# Side-chain replacements in a minibinder against an F420-dependent NADP oxidoreductase

The target was the F420-dependent NADP oxidoreductase from Actinoalloteichus.

Target sequence: MRIGILGTGTMASALGAGWVRAGHEVVVGGRSRDRARRLAHGLGGTARAASQREAVTGQEVVLLAVPWAGAADVVREVGGPTGTLAGTTVIDPTNPVDFTTGALLVEPGESGAGRLAALAPGARLVKAFHLFPASRWPVARDGGAAPAVAMCGDDPVAVERVASLVRDLGGVPAALGRLDRARQLEEIAGFATSLALSGTDPRSALPSLPA

Starting binder sequence: SRSISWEEFEKRIKNSSKKARITLRALFRKRGGNSPMPLTNKQEVIDDALDIYDFLFGAFDDDYDNYGDDDDDGNFSNDEIKQQIRDVLEEIFQ

Predicted complex (target, then binder):
């Protein structure tokens, strides 16, 4: 697939490397041209750097590998409100979480993904990749359980595209419904943050189901 | 058999960036709970701190992030903050 990545951090690097290895065409955009160029060089293959606007042009999938605090501005910078993302699958891996408390940074009943969808008319938002740190990718071959990537979105084609990209990384896609589930998924990130701040492994606070 | 109290740990980390201090406090709670943190297994402690940092902050491009810059002298990159975390833990363990 043709994939645009906005952002040049460790999540962009980890996911981008796996997708290049799986044979996808990756274009990296960022506010720092030097960082975008260095990331694209490190990814290898056909990966290239471009402006943020170019990185979303003609792509089948766009990853918003930016913090929540900057996500709305990036969507505006690439022209989302004018329709530049219409018909594009857009992965929202952001956490609208106050990392000092674990509380969500959106109004009751809202989600960060819902706000981004409202800013980008016609974009096919998929909430995904927000619960595991970049260091979890690529999936190790040491026999441990593959990460389940919880996701939601309104467009079933977009959700399946993201599920395919999860499998390419060795993860297990777990589609949980429509985009109205995004707040529930984001609340889990807040929950996990609260536990990490207290020094508790979030995995230990969830029950295991019988095999 | 060495350990560090919460009060001394806070004193040692107080000049670190905001994201580093949040990370290091969570590290202390993970390793020491309500007791002084043991100063054993230095590399494991550093690795834990860096994993916590990546979980909380380190996954995304910090050129887009203005979290914590209102009280700091400037924005530090993720790599710079990780190095602050390593450096302060090395000093604590010395």
């Amino acid at each position: 697939m043709r994939i645009g990545i906005l952002g040049t951090g460790t999540m962009a690097s980890a996911l981008g490397a796996g997708w290049v290895r799986a044979g996808h065409e990756v274009v990296v955009g960022g506010r720092s041209r030097d960082r975008a160029r260095r990331l694209a060089h490190g990814l290898g293959g056909t990966a290239r750097a471009a402006s943020q606007r170019e990185a979303v042009t003609g792509q089948e999938v766009v990853l918003l590998a930016v913090p929540w605090a900057g996500a709305a501005d990036v969507v505006r910078e690439v022209g989302g409100p004018t329709g530049t993302l219409a018909g594009t699958t857009v992965i929202d891996p952001t956490n609208p979480v106050d990392f000092t408390t674990g509380a969500l940074l959106v109004e009751p009943g809202e989600s960060g993904a819902g706000r981004l969808a409202a800013l980008a008319p016609g974009a096919r938002l998929v909430k995904a990749f927000h619960l595991f740190p970049a260091s979890r990718w690529p999936v190790a071959r040491d026999g441990g359980a593959a990460p389940a990537v919880a996701m939601c979105g309104d467009d079933p084609v977009a959700v399946e595209r993201v599920a395919s990209l999860v499998r390419d990384l060795g993860g297990v896609p777990a589609a949980l419904g429509r985009l109205d589930r995004a707040r529930q998924l984001e609340e889990i990130a807040g929950f996990a943050t609260s536990l990490a701040l207290s020094g508790t492994d979030p995995r230990s606070a969830l029950p295991s189901l019988p095999a | 058999s060495r350990s560090i109290s919460w009060e001394e740990f806070e004193k040692r980390i107080k000049n670190s960036s905001k994201k580093a201090r949040i990370t290091l406090r969570a590290l202390f709670r993970k390793r020491g709970g309500n007791s002084p943190m043991p100063l054993t297994n230095k590399q494991e402690v550093i690795d834990d701190a860096l994993d916590i940092y990546d979980f909380l902050f380190g996954a995304f491009d910090d050129d887009y992030d203005n979290y914590g810059d209102d009280d700091d002298d400037g924005n530090f990159s993720n790599d710079e903050i990780k190095q602050q975390i390593r450096d302060v833990l090395e000093e604590i363990f010395q």

All structures and outcomes reported here came from computed predictions rather than measurements.

(1) The first mutant changed binder A to Y at position 26, in helix 2, and F to I at loop position 60. Predicted binding got far worse. A26 had rested against target L197, and F60 against target M11, A65, V66, P67 and P93. The mutant could not be placed reliably, so crowding by tyrosine and loss of the phenyl ring were only possible explanations. The starting sequence remained the working design.

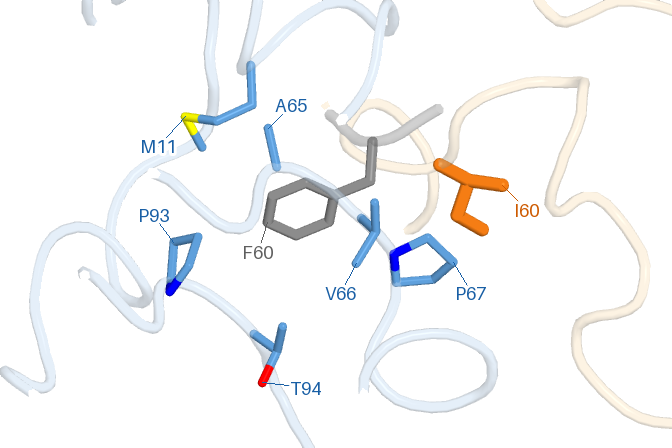
F to I at position 60, with the old side chain gray, the new one orange, and target M11, A65, V66, P67, P93 and T94 blue. Only one of the repeated predictions is pictured each time, with dashes for its possible hydrogen bonds; only those that persist from model to model count as bonds in the text.

(2) Replacing A with D at loop position 59 and V with A at position 88, in helix 4, improved predicted binding. D59 kept the backbone hydrogen bonds to target T10 and M11, reached target P133 and A134, and hydrogen-bonded to the latter's backbone. Elsewhere, binder I22 gained contact with target T100, while binder D61 lost a bond to the backbone of target T8. Position 88 made no consistent contact, so D59 was the likelier contributor. Both replacements entered the working design.

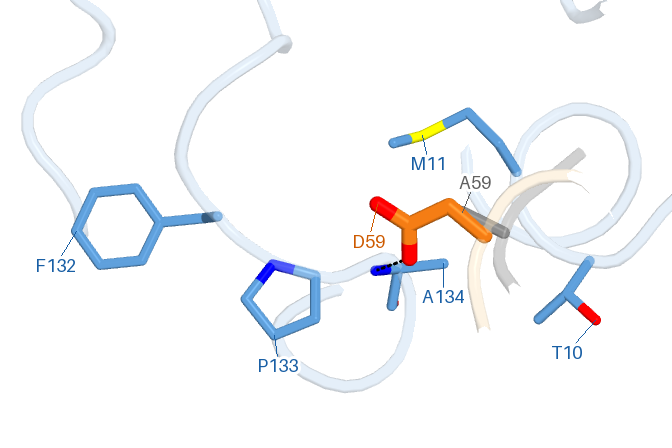
A to D at position 59, with target T10, M11, F132, P133 and A134.

(3) According to the model, D to G at position 59 with D to K at loop position 62 probably lowered affinity. Glycine retained backbone bonds to target T10 and M11 but lost the packing against target M11, P133 and A134. K62 lost a backbone bond to target R35, whose positive charge may have disfavored a nearby lysine. Neither replacement was kept.

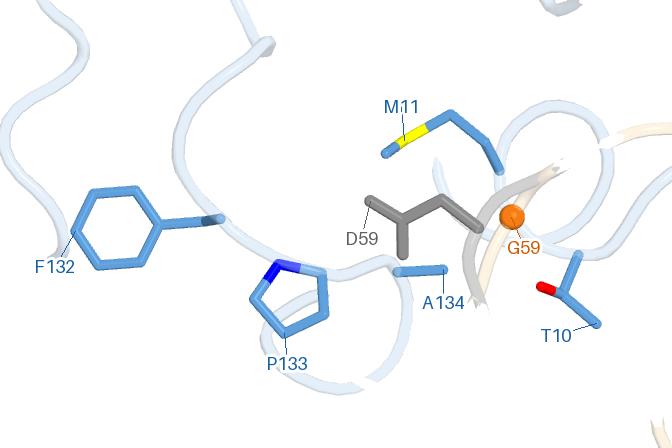
D to G at position 59, with target T10, M11, F132, P133 and A134.

(4) With D to L at both loop positions 59 and 65, predicted binding stayed about where it was. The binder shifted, and L59 traded the aspartate's contacts for a backbone bond to target N95 and packing against target L131 and F132. L65 only grazed target R35. New nonpolar contacts, including those of binder L56 with target A196 and L197, may have offset the lost hydrogen bonds. The working design was unchanged.

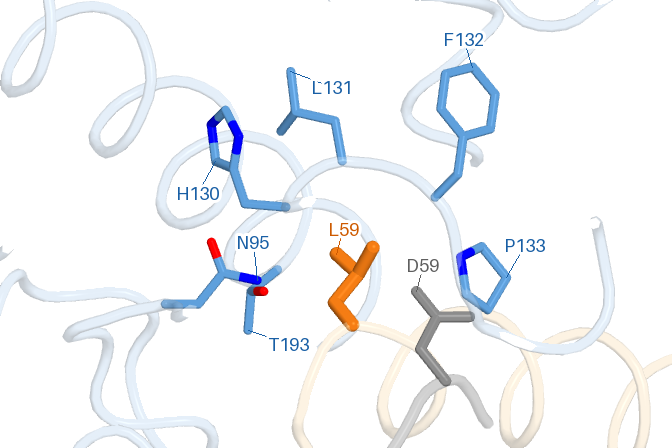
D to L at position 59, with the old binder overlaid on the new pose near target N95, L131, F132 and P133.

(5) The effect of K to D at position 30, in helix 2, and N to E at loop position 66 was a large reduction in predicted binding. K30 had lain against target G199, while N66 had only brushed target R31. No dependable pose emerged to explain the loss. Both replacements made an already acidic binder more negative, which may have mattered, and both were discarded.

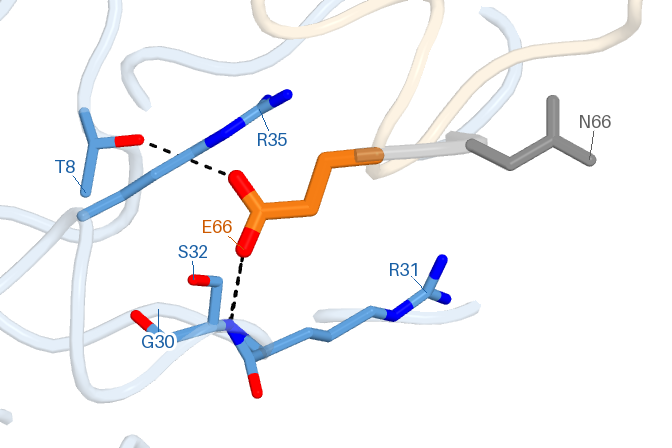
N to E at position 66, with target T8, G30, R31, S32 and R35.

(6) The model indicated that R to A at position 29, in helix 2, with D to I at loop position 63 probably weakened affinity. A29 still touched target S198, as arginine had. I63, however, lost both the packing and the salt bridge with target R35. Removal of that charge pair seemed the more plausible cause, and the working design was retained.

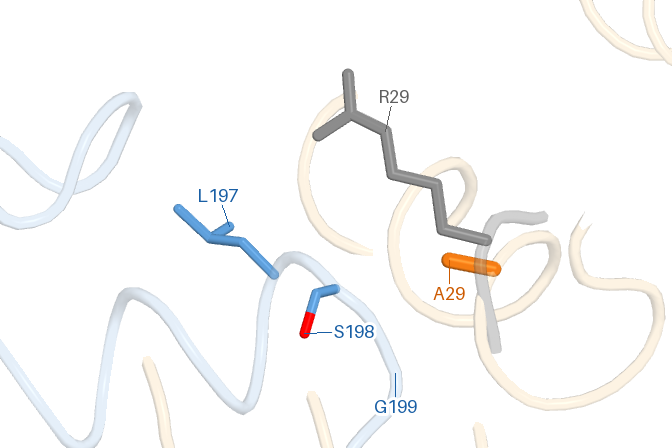
R to A at position 29, with target L197, S198 and G199.

(7) For A to W at position 26 and F to S at position 60, predicted binding got far worse. The mutant had no reliable placement and was dropped. Tryptophan may have been too large for the space beside target L197, and a small polar serine was unlikely to cover the nonpolar surface around target M11, V66 and P67. The two effects could not be separated.

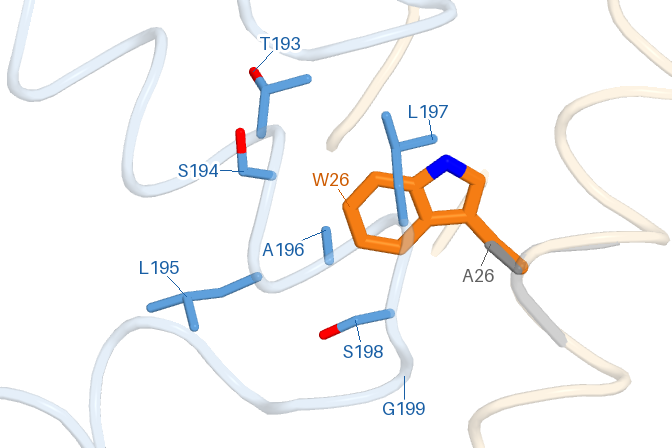
A to W at position 26, with the mutant overlaid on the earlier pose beside target residues T193 to G199.

(8) Relative to the working design, R to N at position 29 with Y to Q at loop position 67 improved predicted binding. N29 stayed against target S198 and added a hydrogen bond to the backbone of target L197, a role suited to a short amide. Q67 gave up the tyrosine's contacts with target R31, P67 and G70, while binder D61 gained a hydrogen bond to target T8 and a salt bridge to target R35. These polar gains may have outweighed the lost packing. Both replacements were carried forward.

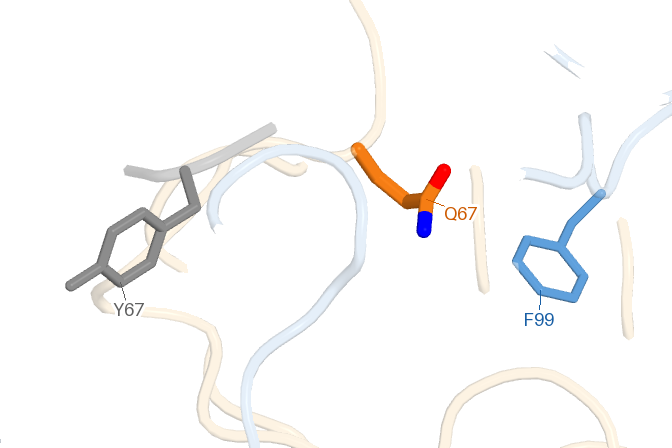
Y to Q at position 67, with the old binder overlaid on the new pose and target F99 drawn.

(9) In the model, I to M at position 22, in helix 2, with F to V at position 60 probably lowered affinity by a large margin. M22 preserved the contact with target T100. V60 reached target V66 and P67 but no longer M11, A65 or P93, and binder G58 lost its bond to target T10. Valine appeared too small to span this hydrophobic patch. The mutant was set aside.

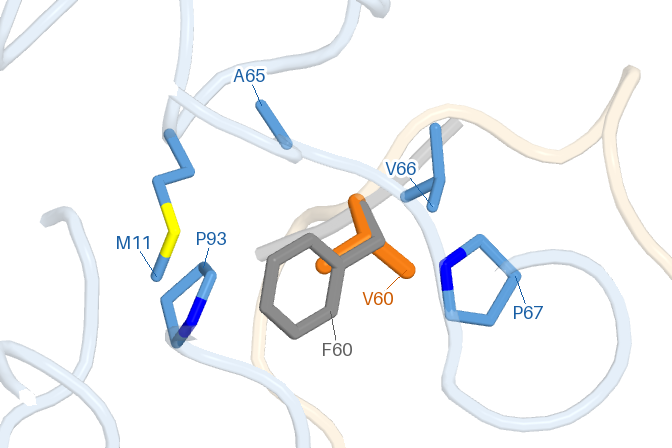
F to V at position 60, with target M11, A65, V66, P67 and P93.

(10) When the loop was changed from G to N at position 58 and Y to Q at position 64, predicted binding got worse. N58 lost glycine's backbone bond to target T10. Y64 had packed against target R31, V66, P67 and V74 and hydrogen-bonded to target Q52 and the R31 backbone, whereas Q64 merely skimmed target R35. Binder D61 also lost its hold on target T8 and R35. Glutamine seemed unable to replace a ring that offered both packing and polar bonding, and neither change was kept.

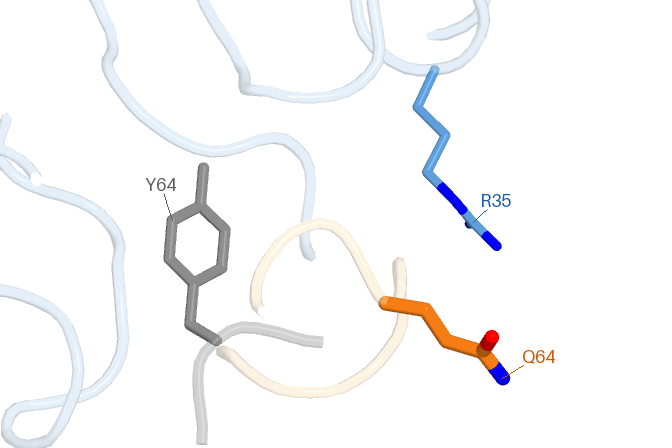
Y to Q at position 64, with the old binder overlaid on the new pose and target R35 drawn.

(11) The mutant carrying P to E at position 36, in strand 2, and D to N at position 62 improved on the working design's predicted binding. Neither position contacted the target consistently before or after, and binder D61 lost its packing against target T8. The contacts therefore did not explain the gain. Both replacements joined the working design.

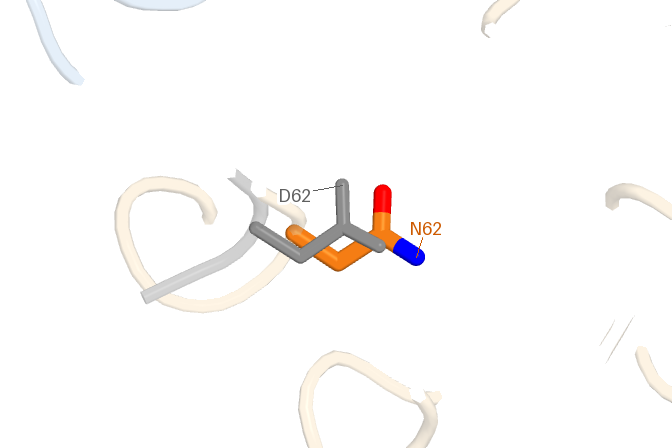
D to N at position 62, with no target residue near enough to be drawn.

(12) By the model's estimate, D to R at position 59 with N to D at position 66 probably reduced affinity. R59 still touched target M11 and P133 but bonded to the backbone of target L131 instead of A134. D66 lost the asparagine's hydrogen bond to target D73, plausibly because the carboxylates repelled each other. Binder F60 also lost contact with target P93. The working design stood.

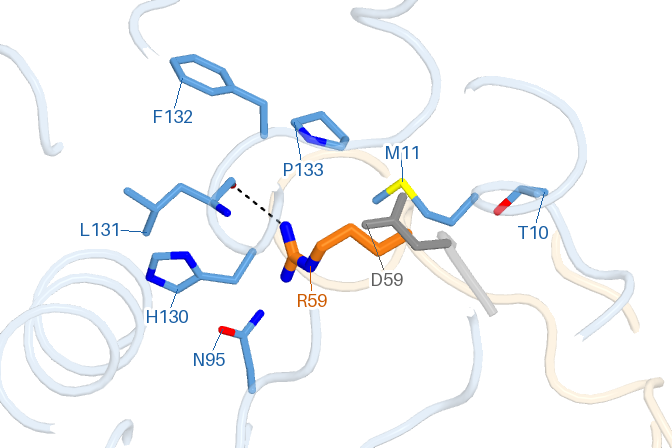
D to R at position 59, with target T10, M11, N95, H130, L131, F132 and P133.

(13) With F to I at position 55, in helix 3, and D to Y at position 63, predicted binding became much worse. F55 had covered target A192, A196 and P202, and D63 had made a backbone bond to target R31 and a salt bridge to target R35. The new pose was too uncertain to interpret, although isoleucine offered less surface and tyrosine lacked the negative charge. Both were discarded.

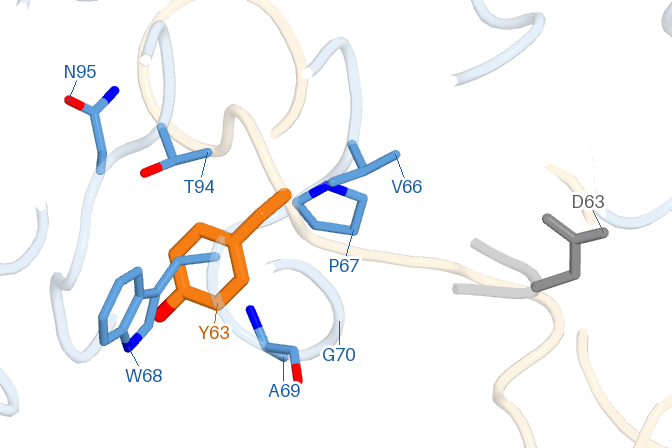
D to Y at position 63, with the mutant overlaid on the earlier pose near target residues V66 to G70, T94 and N95.

(14) Changing S to T at position 3, in strand 1, and T to V at loop position 40 did essentially nothing to predicted binding. Neither site engaged the target steadily in either form, consistent with modest changes outside the interface. They were not carried forward.

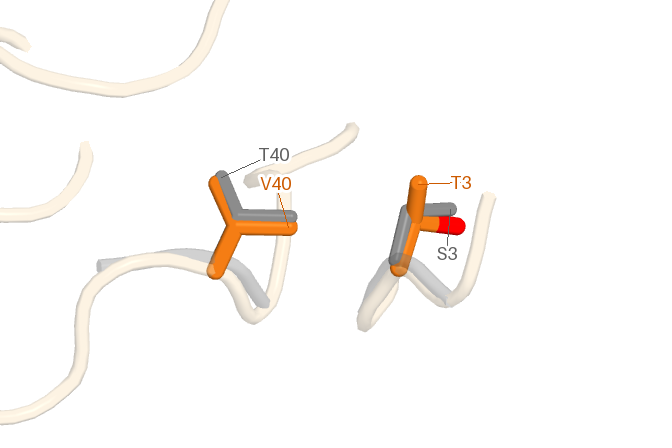
S to T at position 3 and T to V at position 40, with no target residue near enough to be drawn.

(15) The model suggested that F to L at position 60 with D to I at position 65 probably lowered affinity sharply. Of the phenylalanine's partners, L60 retained only target P67, and binder D59 lost its backbone bond to target M11. I65 settled against target P67 without rescuing the mutant, which was dropped. As with valine, hydrophobicity alone seemed insufficient at position 60.

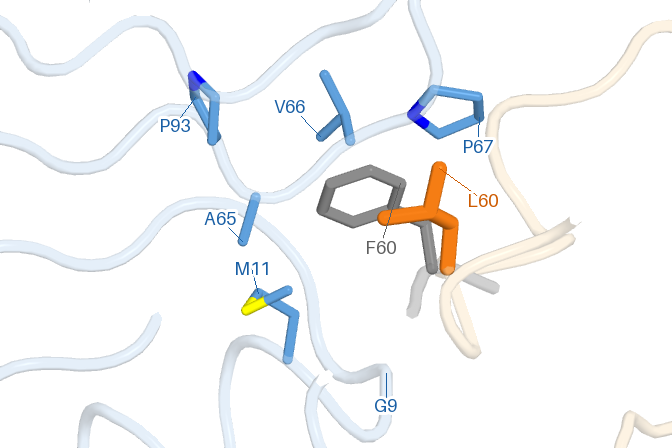
F to L at position 60, with target G9, M11, A65, V66, P67 and P93.

(16) For D to E at loop position 61 and D to N at position 63, predicted binding got worse. E61 kept the salt bridge to target R35 but only packed against target T8 and G9, where aspartate had formed hydrogen bonds. N63 exchanged its salt bridge to target R35 for a hydrogen bond and lost the backbone bond to target R31. Length at position 61 and charge at position 63 may both have mattered. Neither replacement was retained.

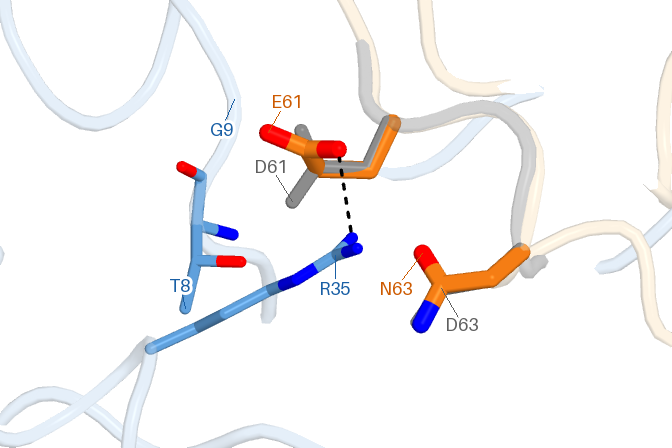
D to E at position 61 and D to N at position 63, with target T8, G9 and R35.

(17) The effect of F to Y at position 60 and D to W at position 63 was to reduce predicted binding greatly. Y60 kept most of the ring's contacts but lost target P93, perhaps because its hydroxyl fitted poorly. W63 spread over target R31, V66, P67, G70 and V74, yet neither it nor binder D61 formed a salt bridge with target R35. The added packing apparently did not compensate, and the working design was unchanged.

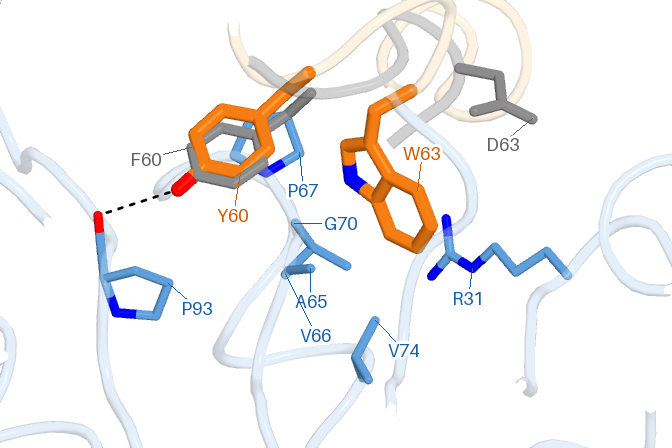
F to Y at position 60 and D to W at position 63, with target R31, A65, V66, P67, G70, V74 and P93.

(18) According to the model, A to F at position 26 with N to Q at position 66 probably caused a large loss of affinity. F26 touched target A196 as well as L197, but binder N29, K30 and F55 lost their packing against target S198, G199 and A192, respectively. This suggested that the ring had displaced its neighbors. Q66 also lost the hydrogen bond to target D73. The mutant was not kept.

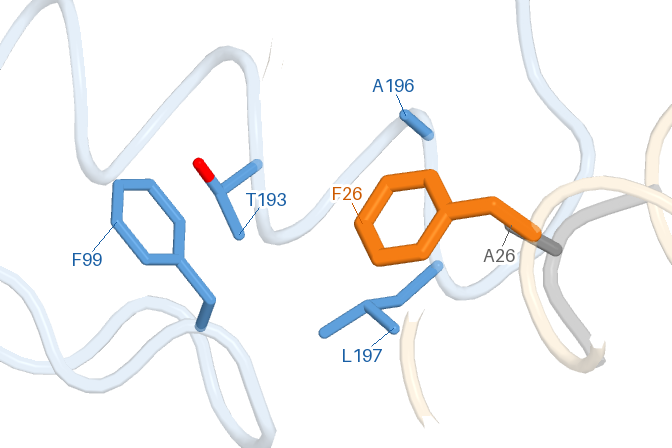
A to F at position 26, with target F99, T193, A196 and L197.

The best design overall was mutant 11, which had a confidently modelled interface and was predicted to bind far better than the starting sequence. It carried R to N at position 29, P to E at position 36, A to D at position 59, D to N at position 62, Y to Q at position 67 and V to A at position 88.

Final binder sequence: SRSISWEEFEKRIKNSSKKARITLRALFNKRGGNSEMPLTNKQEVIDDALDIYDFLFGDFDNDYDNQGDDDDDGNFSNDEIKQQIRDALEEIFQ

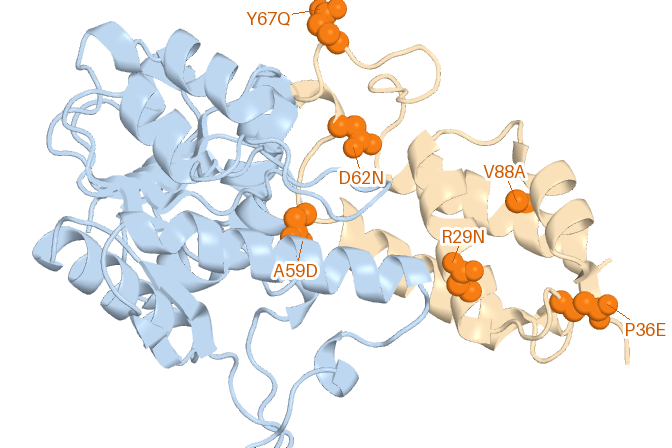
The whole final complex, with the target pale blue, the binder pale orange and the side chains that differ from the start as orange spheres.

Because replacements came in pairs, preferences at single positions remained inferences. The predictions favored a binder loop that combined aromatic packing with short acidic side chains. F60 covered the hydrophobic patch of target M11, A65, V66, P67 and P93, and Y64 both packed and hydrogen-bonded around target R31 and Q52. Aspartates at positions 61 and 63 paired with target R35, and a neutral N66 bonded to target D73. G58 and D59 supplied backbone bonds around target T10 and M11, with D59 also reaching target A134, although a mutant with leucine at position 59 fared about as well in a shifted pose.

On the binder's helices, the predictions favored a small A26 beside target L197, a short hydrogen-bonding N29, K30 against target G199, and an aromatic F55 on target A192, A196 and P202. They disfavored mutants with bulky rings at position 26, aliphatic residues, serine or tyrosine at position 60, an uncharged residue at position 63, or an acidic or longer side chain at position 66.